Target, a STAS-like domain-containing protein from Clostridium: MEIMISDILQSDSAVSVNQGDVVYKQLFSEINLIKSQNTKEDIIIHFDNITDLTTAFLNNSIAKLFLNFDQEYLLSHLKFQGFTNKTHINLLKLSLSNAIIFTQSKEVN

Starting binder, a nanobody (VHH) of 114 residues: QVQLQESGGGLVQAGGSLRLSCAASGSLSSDYIAGWYRQAPGKQREFVAISIGGRTGYAGSVKGRFTISRDNAKNTVYLQMNSLEPEDTAVYYCNVFNDLGFYWGQGTQVTVSA

This is the structural model for those sequences.
């Protein structure tokens, strides 16, 4: 299953919390559909045509998945393509690593 | 594509130490995310430790006892496990992110006897 961020947002900029929520809601719906069909399909997220990217967007879109889906599932099926900017890759890495650490701390209650 | 091979598992008595290694081959960026996870029989795979850009993070249950480190020249990630307890018994898995996706190793068994 493939998701094109620029198509979902109808924009080359992925910078706001609200844009993050739009992408998150679509990912949430698509992942639940995949799981209901009991398929082992990869989730390929395309950053093609994205010229502006922020952690505000990433935290509220992709990283938020770690609050609602099992970590082993996400680490087994999430894939990313279309980066043309090393800074954007570093932003994704920061967002993902923080999400992994944060969700583990939440479990300690 | 990235291939991972864990090693260094084995049988150890409670209070003992082990050092796990994860050798990565294939195309890796200079600043890949590396992590350790573990799975006990009948349980879900759980987070243990993560390393990115000189930063580290740990699960609460292992903080202070386990240390993740890396040797980027050898593309190798380590997990130093001290003060081992029977509850640490699990298969330990290495995971890395290489900008395109996450990759798992095959796992190495760690068994801690009382």
């Amino acid at each position: 299953m493939e998701i094109m961020i620029s198509d979902i947002l109808q924009s080359d900029s992925a910078v706001s919390v609200n844009q993050g929520d739009v992408v998150y809601k679509q990912l949430f719906s698509e992942i639940n559909l995949i799981k209901s069909q009991n398929t082992k399909e990869d989730i390929i997220i395309h950053f093609d045509n994205i010229t502006d990217l922020t952690t505000a967007f990433l935290n509220n879109s992709i990283a938020k998945l770690f609050l609602n889906f099992d970590q082993e599932y996400l680490l087994s099926h999430l894939k990313f393509q279309g980066f043309t900017n090393k800074t954007h890759i570093n932003l994704l890495k920061l967002s993902l690593s923080n999400a992994i650490i944060f969700t583990q701390s939440k479990e300690v209650n | 594509q990235v291939q991972l091979q864990e090693s260094g598992g084995g049988l150890v008595q409670a209070g003992g130490s082990l050092r796990l290694s994860c050798a990565a081959s294939g195309s890796l960026s200079s600043d890949y995310i590396a992590g350790w996870y573990r799975q006990a029989p009948g349980k879900q795979r759980e987070f243990v430790a993560i390393s990115i850009g000189g930063r580290t993070g740990y699960a609460g249950s292992v903080k202070g006892r386990f240390t993740i480190s890396r040797d980027n020249a050898k593309n190798t990630v380590y997990l130093q496990m001290n003060s081992l307890e029977p509850e640490d018994t699990a298969v330990y898995y290495c995971n890395v992110f290489n900008d395109l996706g996450f990759y798992w190793g095959q796992g190495t068994q760690v068994t801690v006897s009382a």

The site spanned target residues 71 to 104, mostly helical but with a strand from Leu78 to Phe80. It combined nonpolar residues, including Leu75, Leu96, Ile100 and Ile101, with charged ones such as Glu72 and Lys93. The nanobody met it with all three CDR loops and part of its framework. Residues are numbered sequentially along each chain, not by an antibody scheme.

All structures and effects described here came from computational prediction and assessment of the interface, not from measurement. Each candidate was made from, and compared with, the best design up to that point, called the baseline. Mutations always refer to the binder.

The first candidate combined Ile52Val and Gly57Ala in CDR2. Ile52 had rested against target Lys93 and Ser97, while Gly57 only grazed target Ile101. The candidate was predicted to outperform the starting design and became the baseline. Val52 kept only the Ser97 contact, but Ala57 now packed against Ile101, and framework Trp104 reached target Glu72. The added methyl group at position 57 may have filled space beside a nonpolar side chain, although the mutations were not tested separately.

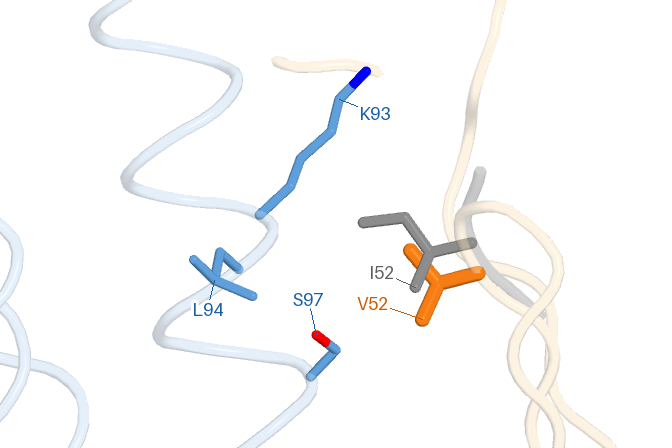
Ile52Val beside target Lys93, Leu94 and Ser97, with the old side chain in gray, the new one in orange and target residues in blue. Throughout, dashed lines are the polar contacts of just the one model drawn; the text goes by what most predictions agree on, which may be fewer bonds.

Leu100Ile and Gly101Gln followed in CDR3. Binder Leu100 had formed a backbone-to-backbone hydrogen bond with target Phe80, and Gly101 had lightly brushed the strand from Leu78 to Phe80. The predicted outcome was a gain in binding, and both mutations were carried forward. Binder Ile100 preserved the hydrogen bond, while Gln101 lay against target Lys79. The benefit plausibly came from extra contact along the strand, or from a less flexible loop once glycine was replaced.

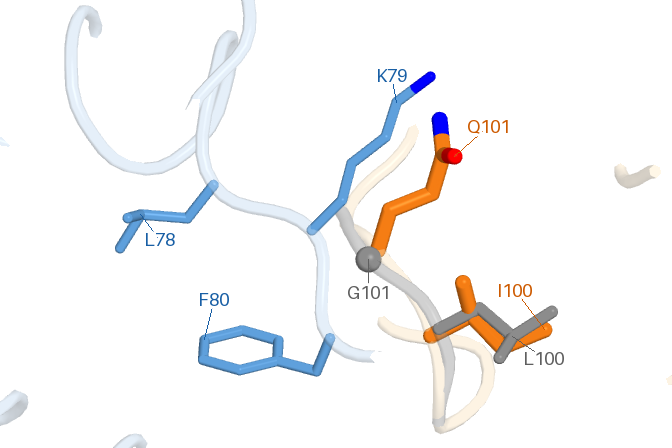
Leu100Ile and Gly101Gln with target Leu78, Lys79 and Phe80.

In CDR1, Ser29Gly was paired with Ile33Glu. Ser29 had by now only a marginal contact with target Lys93, against which Ile33 packed. Predicted binding went down sharply. Gly29 made no stable contact, and Glu33 lay against Lys93 without forming a salt bridge. Binder Phe97 also lost target Leu96, and binder Phe102 lost target Ile100. A partly buried, unpaired carboxylate may have disturbed the neighboring nonpolar packing.

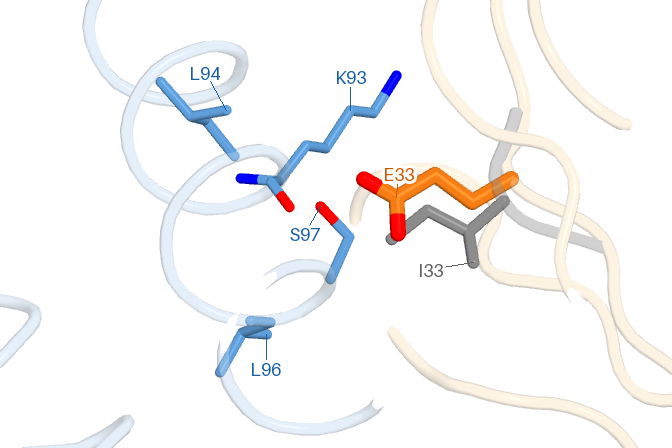
Ile33Glu with target Lys93, Leu94, Leu96 and Ser97.

Another candidate carried Arg55Pro and Asp99Glu. Arg55 in CDR2 had hydrogen-bonded to target Asn98, while Asp99 in CDR3 had formed salt bridges with target Lys86 and Lys93 and touched Ile89. The candidate was predicted to roughly match the baseline and was not kept. Pro55 had no lasting contact, but Glu99 reproduced the interactions of aspartate. This suggested that the bond to Asn98 was dispensable and that either acid could reach the lysines.

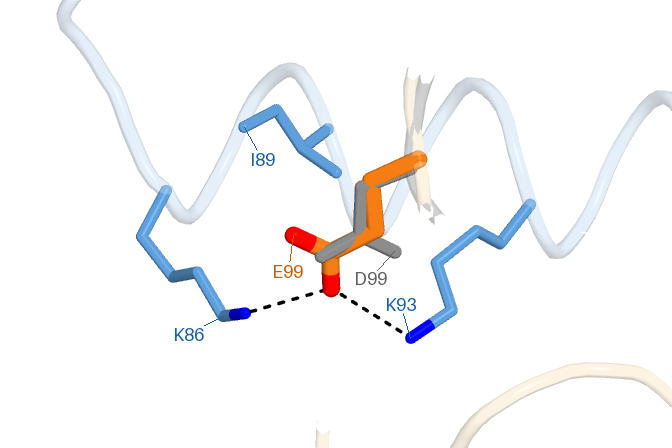
Asp99Glu with target Lys86, Ile89 and Lys93.

Ser29Tyr and Ile33Leu altered the CDR1 residues that respectively skimmed and packed against target Lys93. The computed outcome was no real change in binding, so the baseline stood. Tyr29 only brushed target Lys86, whereas Leu33 contacted both Lys93 and Ser97. Framework Tyr37 gained target Ile100 but lost a hydrogen bond to target Gln71, and binder Val52 and Phe97 lost target Ser97 and Leu96, respectively. The gains and losses apparently balanced, with position 33 accepting another aliphatic residue.

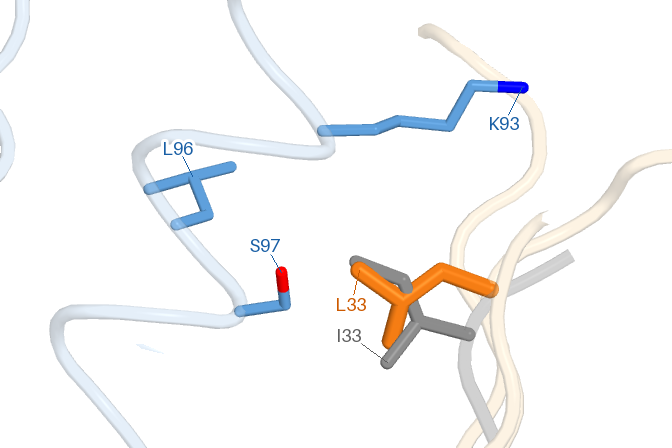
Ile33Leu with target Lys93, Leu96 and Ser97.

Ile100Leu and Phe102Leu were then introduced into CDR3. Binder Ile100 had held the backbone bond to target Phe80, and Phe102 had covered target Leu75, Leu96 and Ile100. Modelled binding fell steeply, and the pose shifted. Binder Leu100 traded the hydrogen bond for packing against target Phe80, Phe83, Leu92 and Lys93, while Leu102 reached only target Leu75 and Ser76. New CDR1 and CDR2 contacts came with the loss of others at binder Ile33 and Tyr37. Because leucine at position 100 had supported the original pose, removal of the ring at 102 was the likelier cause.

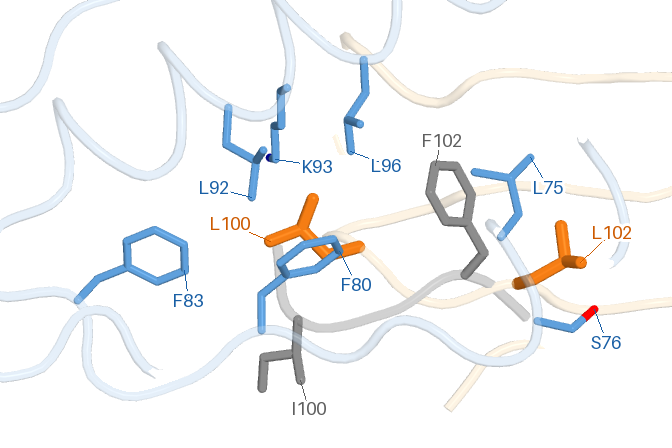
Ile100Leu and Phe102Leu with target residues including Leu75, Ser76, Phe80, Phe83 and Leu96.

Gln101Thr was combined with Phe102Leu, changing the residue alongside target Lys79 and the ring over target Leu75, Leu96 and Ile100. The baseline was predicted to be by far the better binder. No reliable pose emerged, so new contacts could not be assigned. The result was consistent with leucine being too small to span that nonpolar patch, though threonine may have contributed.

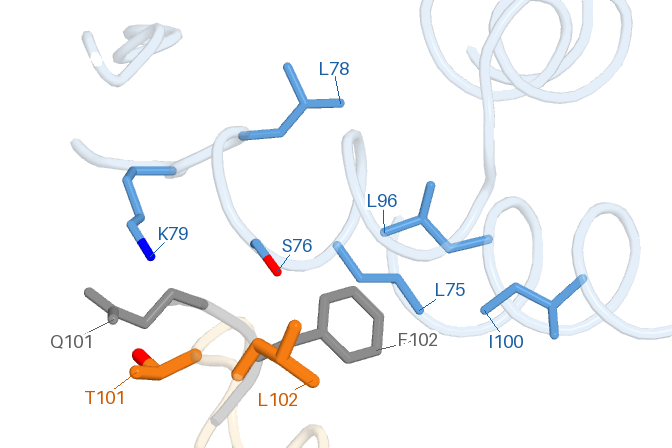
Gln101Thr and Phe102Leu with target Leu75, Ser76, Leu78, Lys79, Leu96 and Ile100.

The next candidate contained Phe97Asn and Ile100Met. Phe97 in CDR3 had sat against target Phe80, Lys93 and Leu96, and binder Ile100 had bonded to the Phe80 backbone. The outcome was a large predicted loss of binding. The nanobody could not be placed with confidence. A small polar amide was probably a poor substitute for a ring in these largely nonpolar surroundings, but the role of methionine remained unresolved.

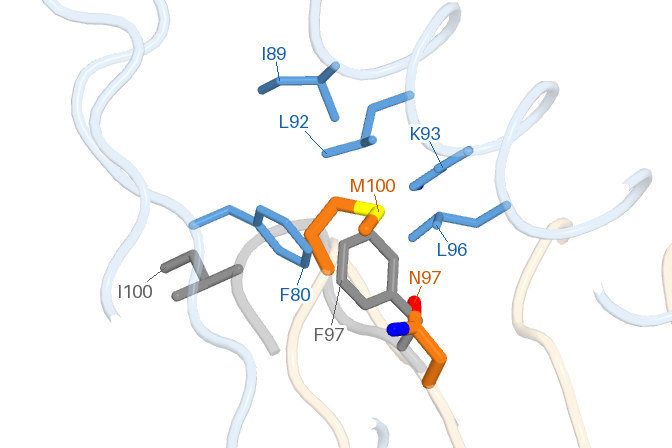
Phe97Asn and Ile100Met with target Phe80, Ile89, Leu92, Lys93 and Leu96.

Phe97Met and Asp99Ile replaced the ring among target Phe80, Lys93 and Leu96 and the acid bridging target Lys86 and Lys93. Computed binding dropped markedly. Met97 retained the partners of phenylalanine, whereas Ile99 touched only target Ile89. The missing salt bridges offered the clearest explanation, although flexible methionine may also have fitted less snugly than a ring.

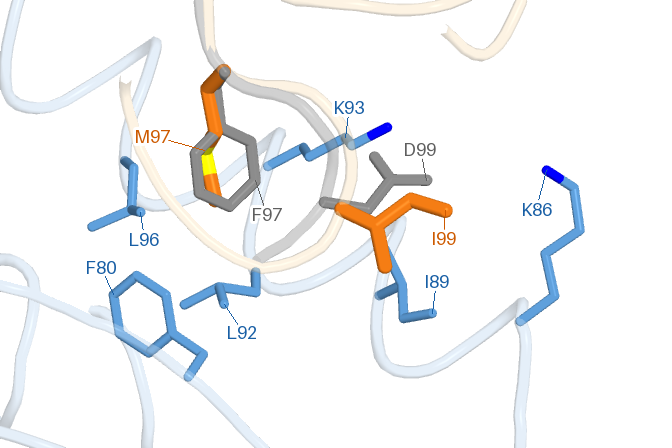
Phe97Met and Asp99Ile with target Phe80, Lys86, Ile89, Leu92, Lys93 and Leu96.

Asn95Tyr and Asp99Tyr placed tyrosines in CDR3. Asn95 had scarcely reached target Leu75, and Asp99 had paired with target Lys86 and Lys93. The baseline was expected to bind much better than this candidate. Tyr95 only grazed target Ile100, Tyr99 kept target Ile89 without the salt bridges, and binder Trp104 lost target Glu72. Aromatic bulk apparently did not make up for the missing charge.

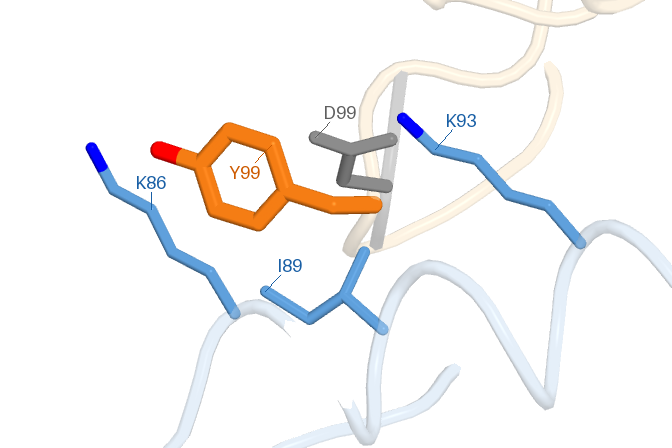
Asp99Tyr with target Lys86, Ile89 and Lys93.

In CDR2, Val52Tyr was paired with Arg55Thr. Val52 had contacted target Ser97, and Arg55 had hydrogen-bonded to target Asn98. The predicted outcome was a gain in binding, and this candidate became the baseline. Tyr52 lay against both Lys93 and Ser97, while Thr55 gave up the hydrogen bond and just reached target Ile101. The broad ring may have covered the helix better than valine. Removing a positive charge near a lysine-bearing surface may also have helped, although Arg55Pro had brought no gain in its own pairing.

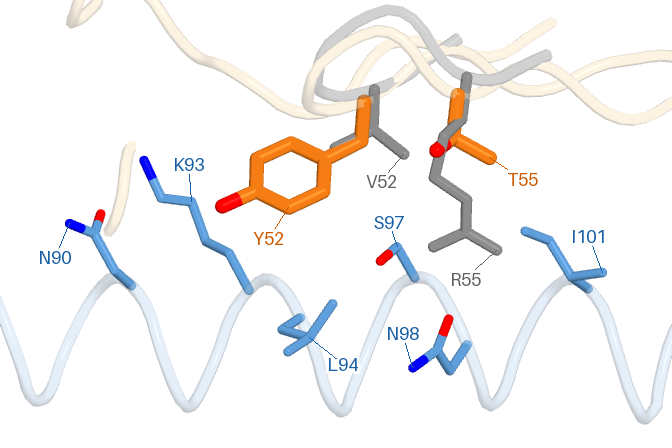
Val52Tyr and Arg55Thr with target Asn90, Lys93, Leu94, Ser97, Asn98 and Ile101.

Ser29His and Asp99Leu were tested on this baseline. Ser29 had lightly touched target Lys86 and Lys93, the residues with which Asp99 formed salt bridges. Predicted binding went down. His29 found no consistent partner, and Leu99 retained only target Ile89. As with isoleucine and tyrosine at position 99, the loss probably reflected the absence of a carboxylate to pair with the lysines.

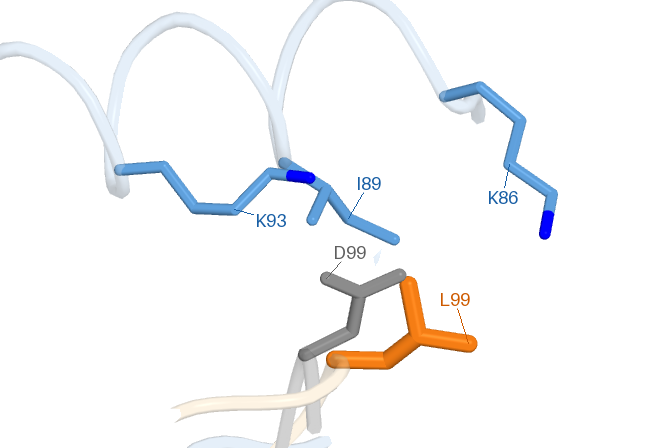
Asp99Leu with target Lys86, Ile89 and Lys93.

Tyr52Ile and Phe97Leu each exchanged an aromatic residue for an aliphatic one. Tyr52 had covered target Lys93 and Ser97, and Phe97 now nestled among target Phe80, Leu92, Lys93 and Leu96. The baseline was predicted to be much the stronger binder. In a shifted pose, Ile52 met target Ser97 and Ile101, and Leu97 hardly reached Leu96. Binder Ile100 gained target Phe83, Ile89 and Leu92, but binder Asp31 lost its backbone hydrogen bond to Lys93, Ile33 lost its packing there, and framework Phe47 left target Ile100. Leucine probably underfilled the space occupied by Phe97, letting the interface rearrange.

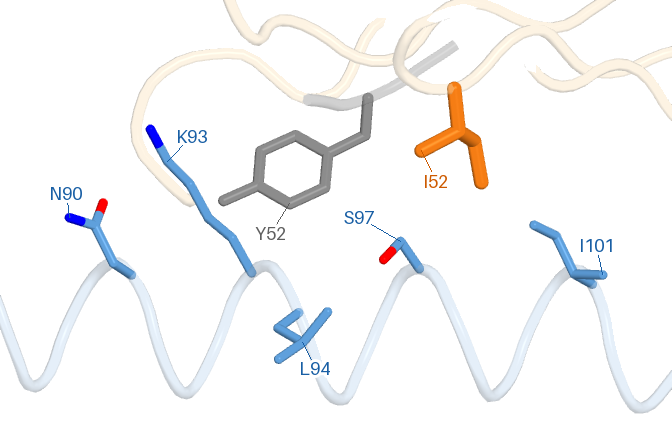
Tyr52Ile with target Asn90, Lys93, Leu94, Ser97 and Ile101.

Ile33Glu and Phe102Leu were then combined. Ile33 had leaned on target Lys93, and Phe102 on target Leu75, Leu96 and Ile100. The computed outcome was a severe loss of binding. No dependable pose was obtained. Each mutation had already accompanied a large predicted loss, so the added charge, the missing ring or both could have been responsible.

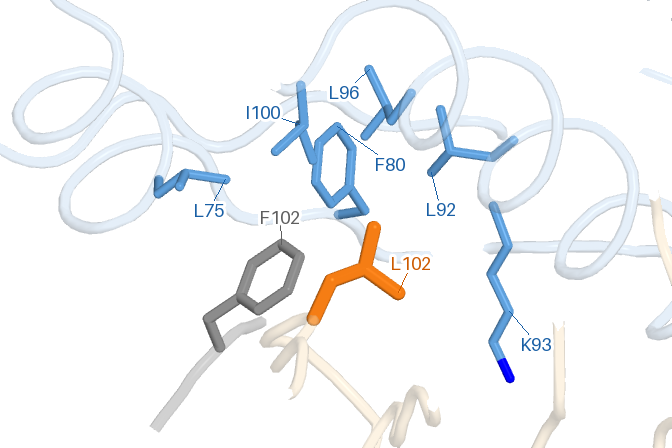
Phe102Leu with target Leu75, Phe80, Leu92, Lys93, Leu96 and Ile100.

Another candidate joined Tyr52Arg to Phe97Leu, replacing the ring over target Lys93 and Ser97 and the ring among target Phe80, Leu92, Lys93 and Leu96. Modelled binding declined sharply. Arg52 hydrogen-bonded to target Ser97 and Asn98, while Leu97 kept only Lys93. Binder Ile33 and Ile100 gained some packing, but binder Ile50 lost target Ser97, and Asp99 lost target Ile89 and its salt bridge to Lys93. The new polar bonds apparently could not offset the weakened hold of CDR3.

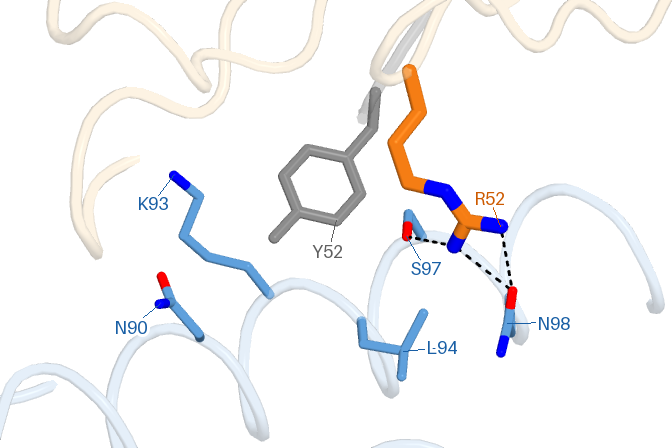
Tyr52Arg with target Asn90, Lys93, Leu94, Ser97 and Asn98.

Tyr52Ile was next paired with Gln101Thr. Tyr52 had packed against target Lys93 and Ser97, and Gln101 against target Lys79. The baseline was predicted to remain the better binder. Both replacements kept those partners, and Thr101 added a hydrogen bond to the backbone of target Leu78, so the contacts did not explain the decline. It was milder than when either mutation accompanied Phe97Leu or Phe102Leu, which pointed to the phenylalanines as the more sensitive positions.

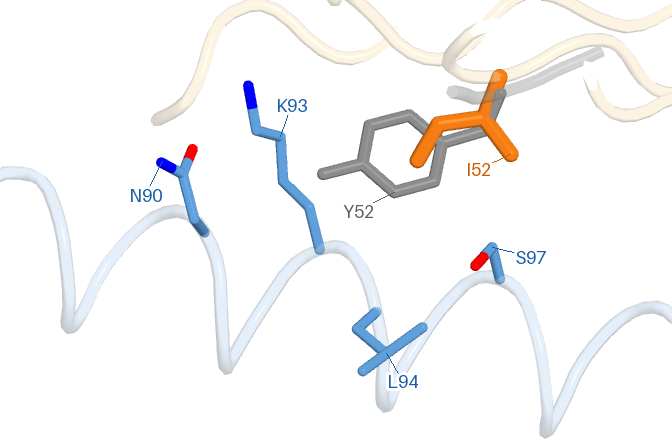
Tyr52Ile with target Asn90, Lys93, Leu94 and Ser97.

Asn95Tyr and Phe97Met altered a residue at the fringe of target Leu75 and the ring against target Phe80, Leu92, Lys93 and Leu96. The outcome was a substantial loss of predicted binding. Tyr95 packed against Leu75, Met97 lost Phe80, and binder Ile100 gained target Phe83 and Ile89. Binder Asp31 and Asp99 both lost salt bridges to Lys93, and Asp99 also left Ile89. Altered packing in CDR3 may therefore have disrupted the charge pairing even though the acids were still present.

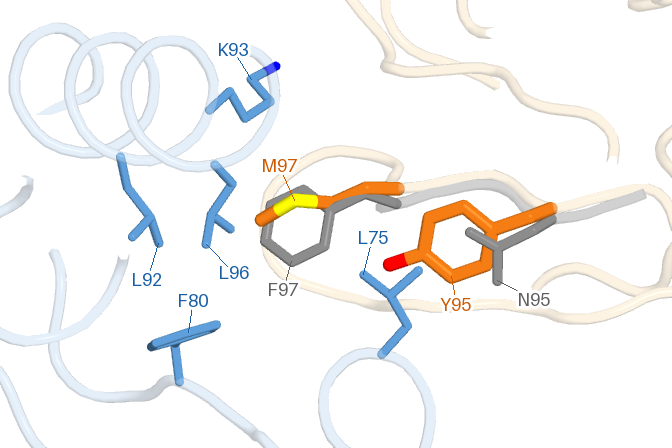
Asn95Tyr and Phe97Met with target Leu75, Phe80, Leu92, Lys93 and Leu96.

Ala57Asp and Ala59Val were introduced in CDR2. Ala57 had rested on target Ile101, and Ala59 had only skimmed target Gln104. Predicted binding stayed essentially level, and the baseline was retained. Asp57 and Val59 made the same contacts as the alanines. These positions probably lay near the rim, where a charge or extra bulk could point toward solvent.

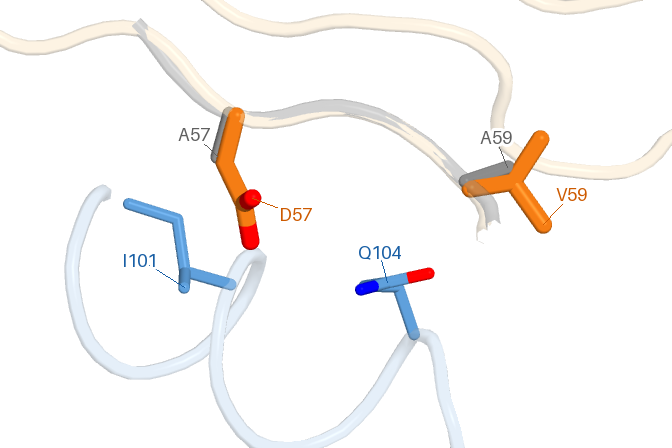
Ala57Asp and Ala59Val with target Ile101 and Gln104.

Phe97Glu and Asp99Trp replaced the ring among target Phe80, Leu92, Lys93 and Leu96 and the acid paired with target Lys86 and Lys93. The baseline was predicted to outperform this candidate by a wide margin. The modelling produced no trustworthy pose. The mutations probably mismatched both environments, putting a charge into a nonpolar one and a bulky neutral ring beside the lysines.

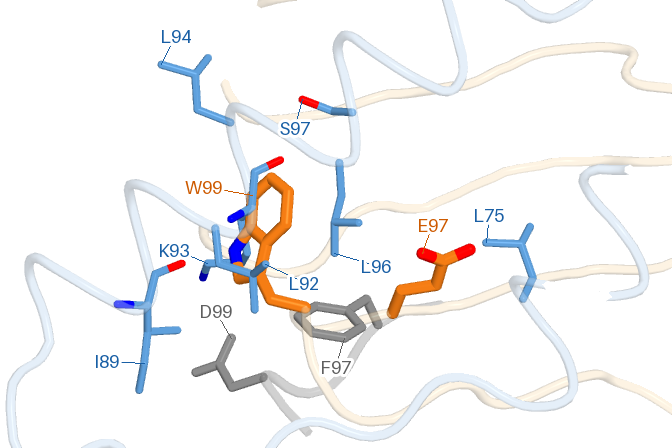
Phe97Glu and Asp99Trp, laid onto the earlier design's pose, with target residues including Ile89, Leu92, Lys93 and Leu96.

The best design overall was thus the candidate that introduced Val52Tyr and Arg55Thr. It differed from the start by Ile52Tyr, Arg55Thr, Gly57Ala, Leu100Ile and Gly101Gln, and was predicted to bind far better, with a confidently modelled interface.

Final sequence: QVQLQESGGGLVQAGGSLRLSCAASGSLSSDYIAGWYRQAPGKQREFVAISYGGTTAYAGSVKGRFTISRDNAKNTVYLQMNSLEPEDTAVYYCNVFNDIQFYWGQGTQVTVSA

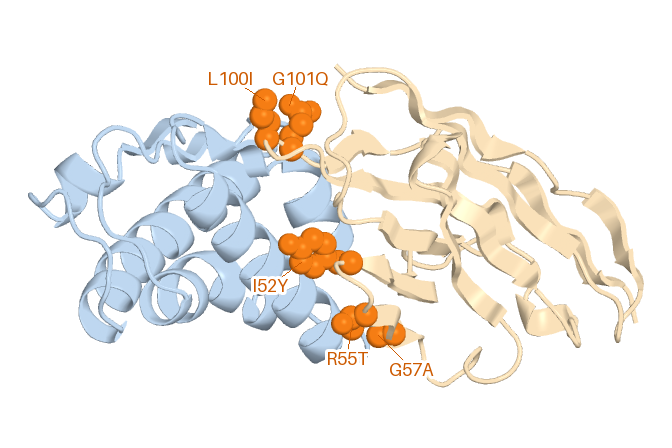
The final complex, with the target in pale blue, the binder in pale orange and side chains that differ from the start as orange spheres.

Although mutations were only tested in pairs, the predictions consistently favored an aromatic core in CDR3 flanked by acidic residues. Binder Phe97 occupied the space among target Phe80, Leu92, Lys93 and Leu96, and Phe102 covered target Leu75, Leu96 and Ile100. Position 99 favored aspartate or glutamate to pair with target Lys86 and Lys93, which binder Asp31 also engaged. Binder Ile100 bonded to the backbone of the target strand, with Gln101 alongside target Lys79.

Around this core, the predictions favored an aliphatic residue at binder position 33 and tyrosine at 52, both against target Lys93, while positions 55, 57 and 59 appeared more permissive. Binder Tyr37, Arg45 and Trp104 held the region from target Gln71 to Ser76, and binder Phe47 and Ile50 covered the helix from target Ser97 to Gln104, but none of these was varied. The changes to avoid, according to the predictions, were replacing either CDR3 phenylalanine with a nonaromatic residue, removing the charge at 99, and probably placing glutamate at 33 or tyrosine at 95. New contacts elsewhere did not compensate when the aromatic packing or the salt bridges to the lysines gave way.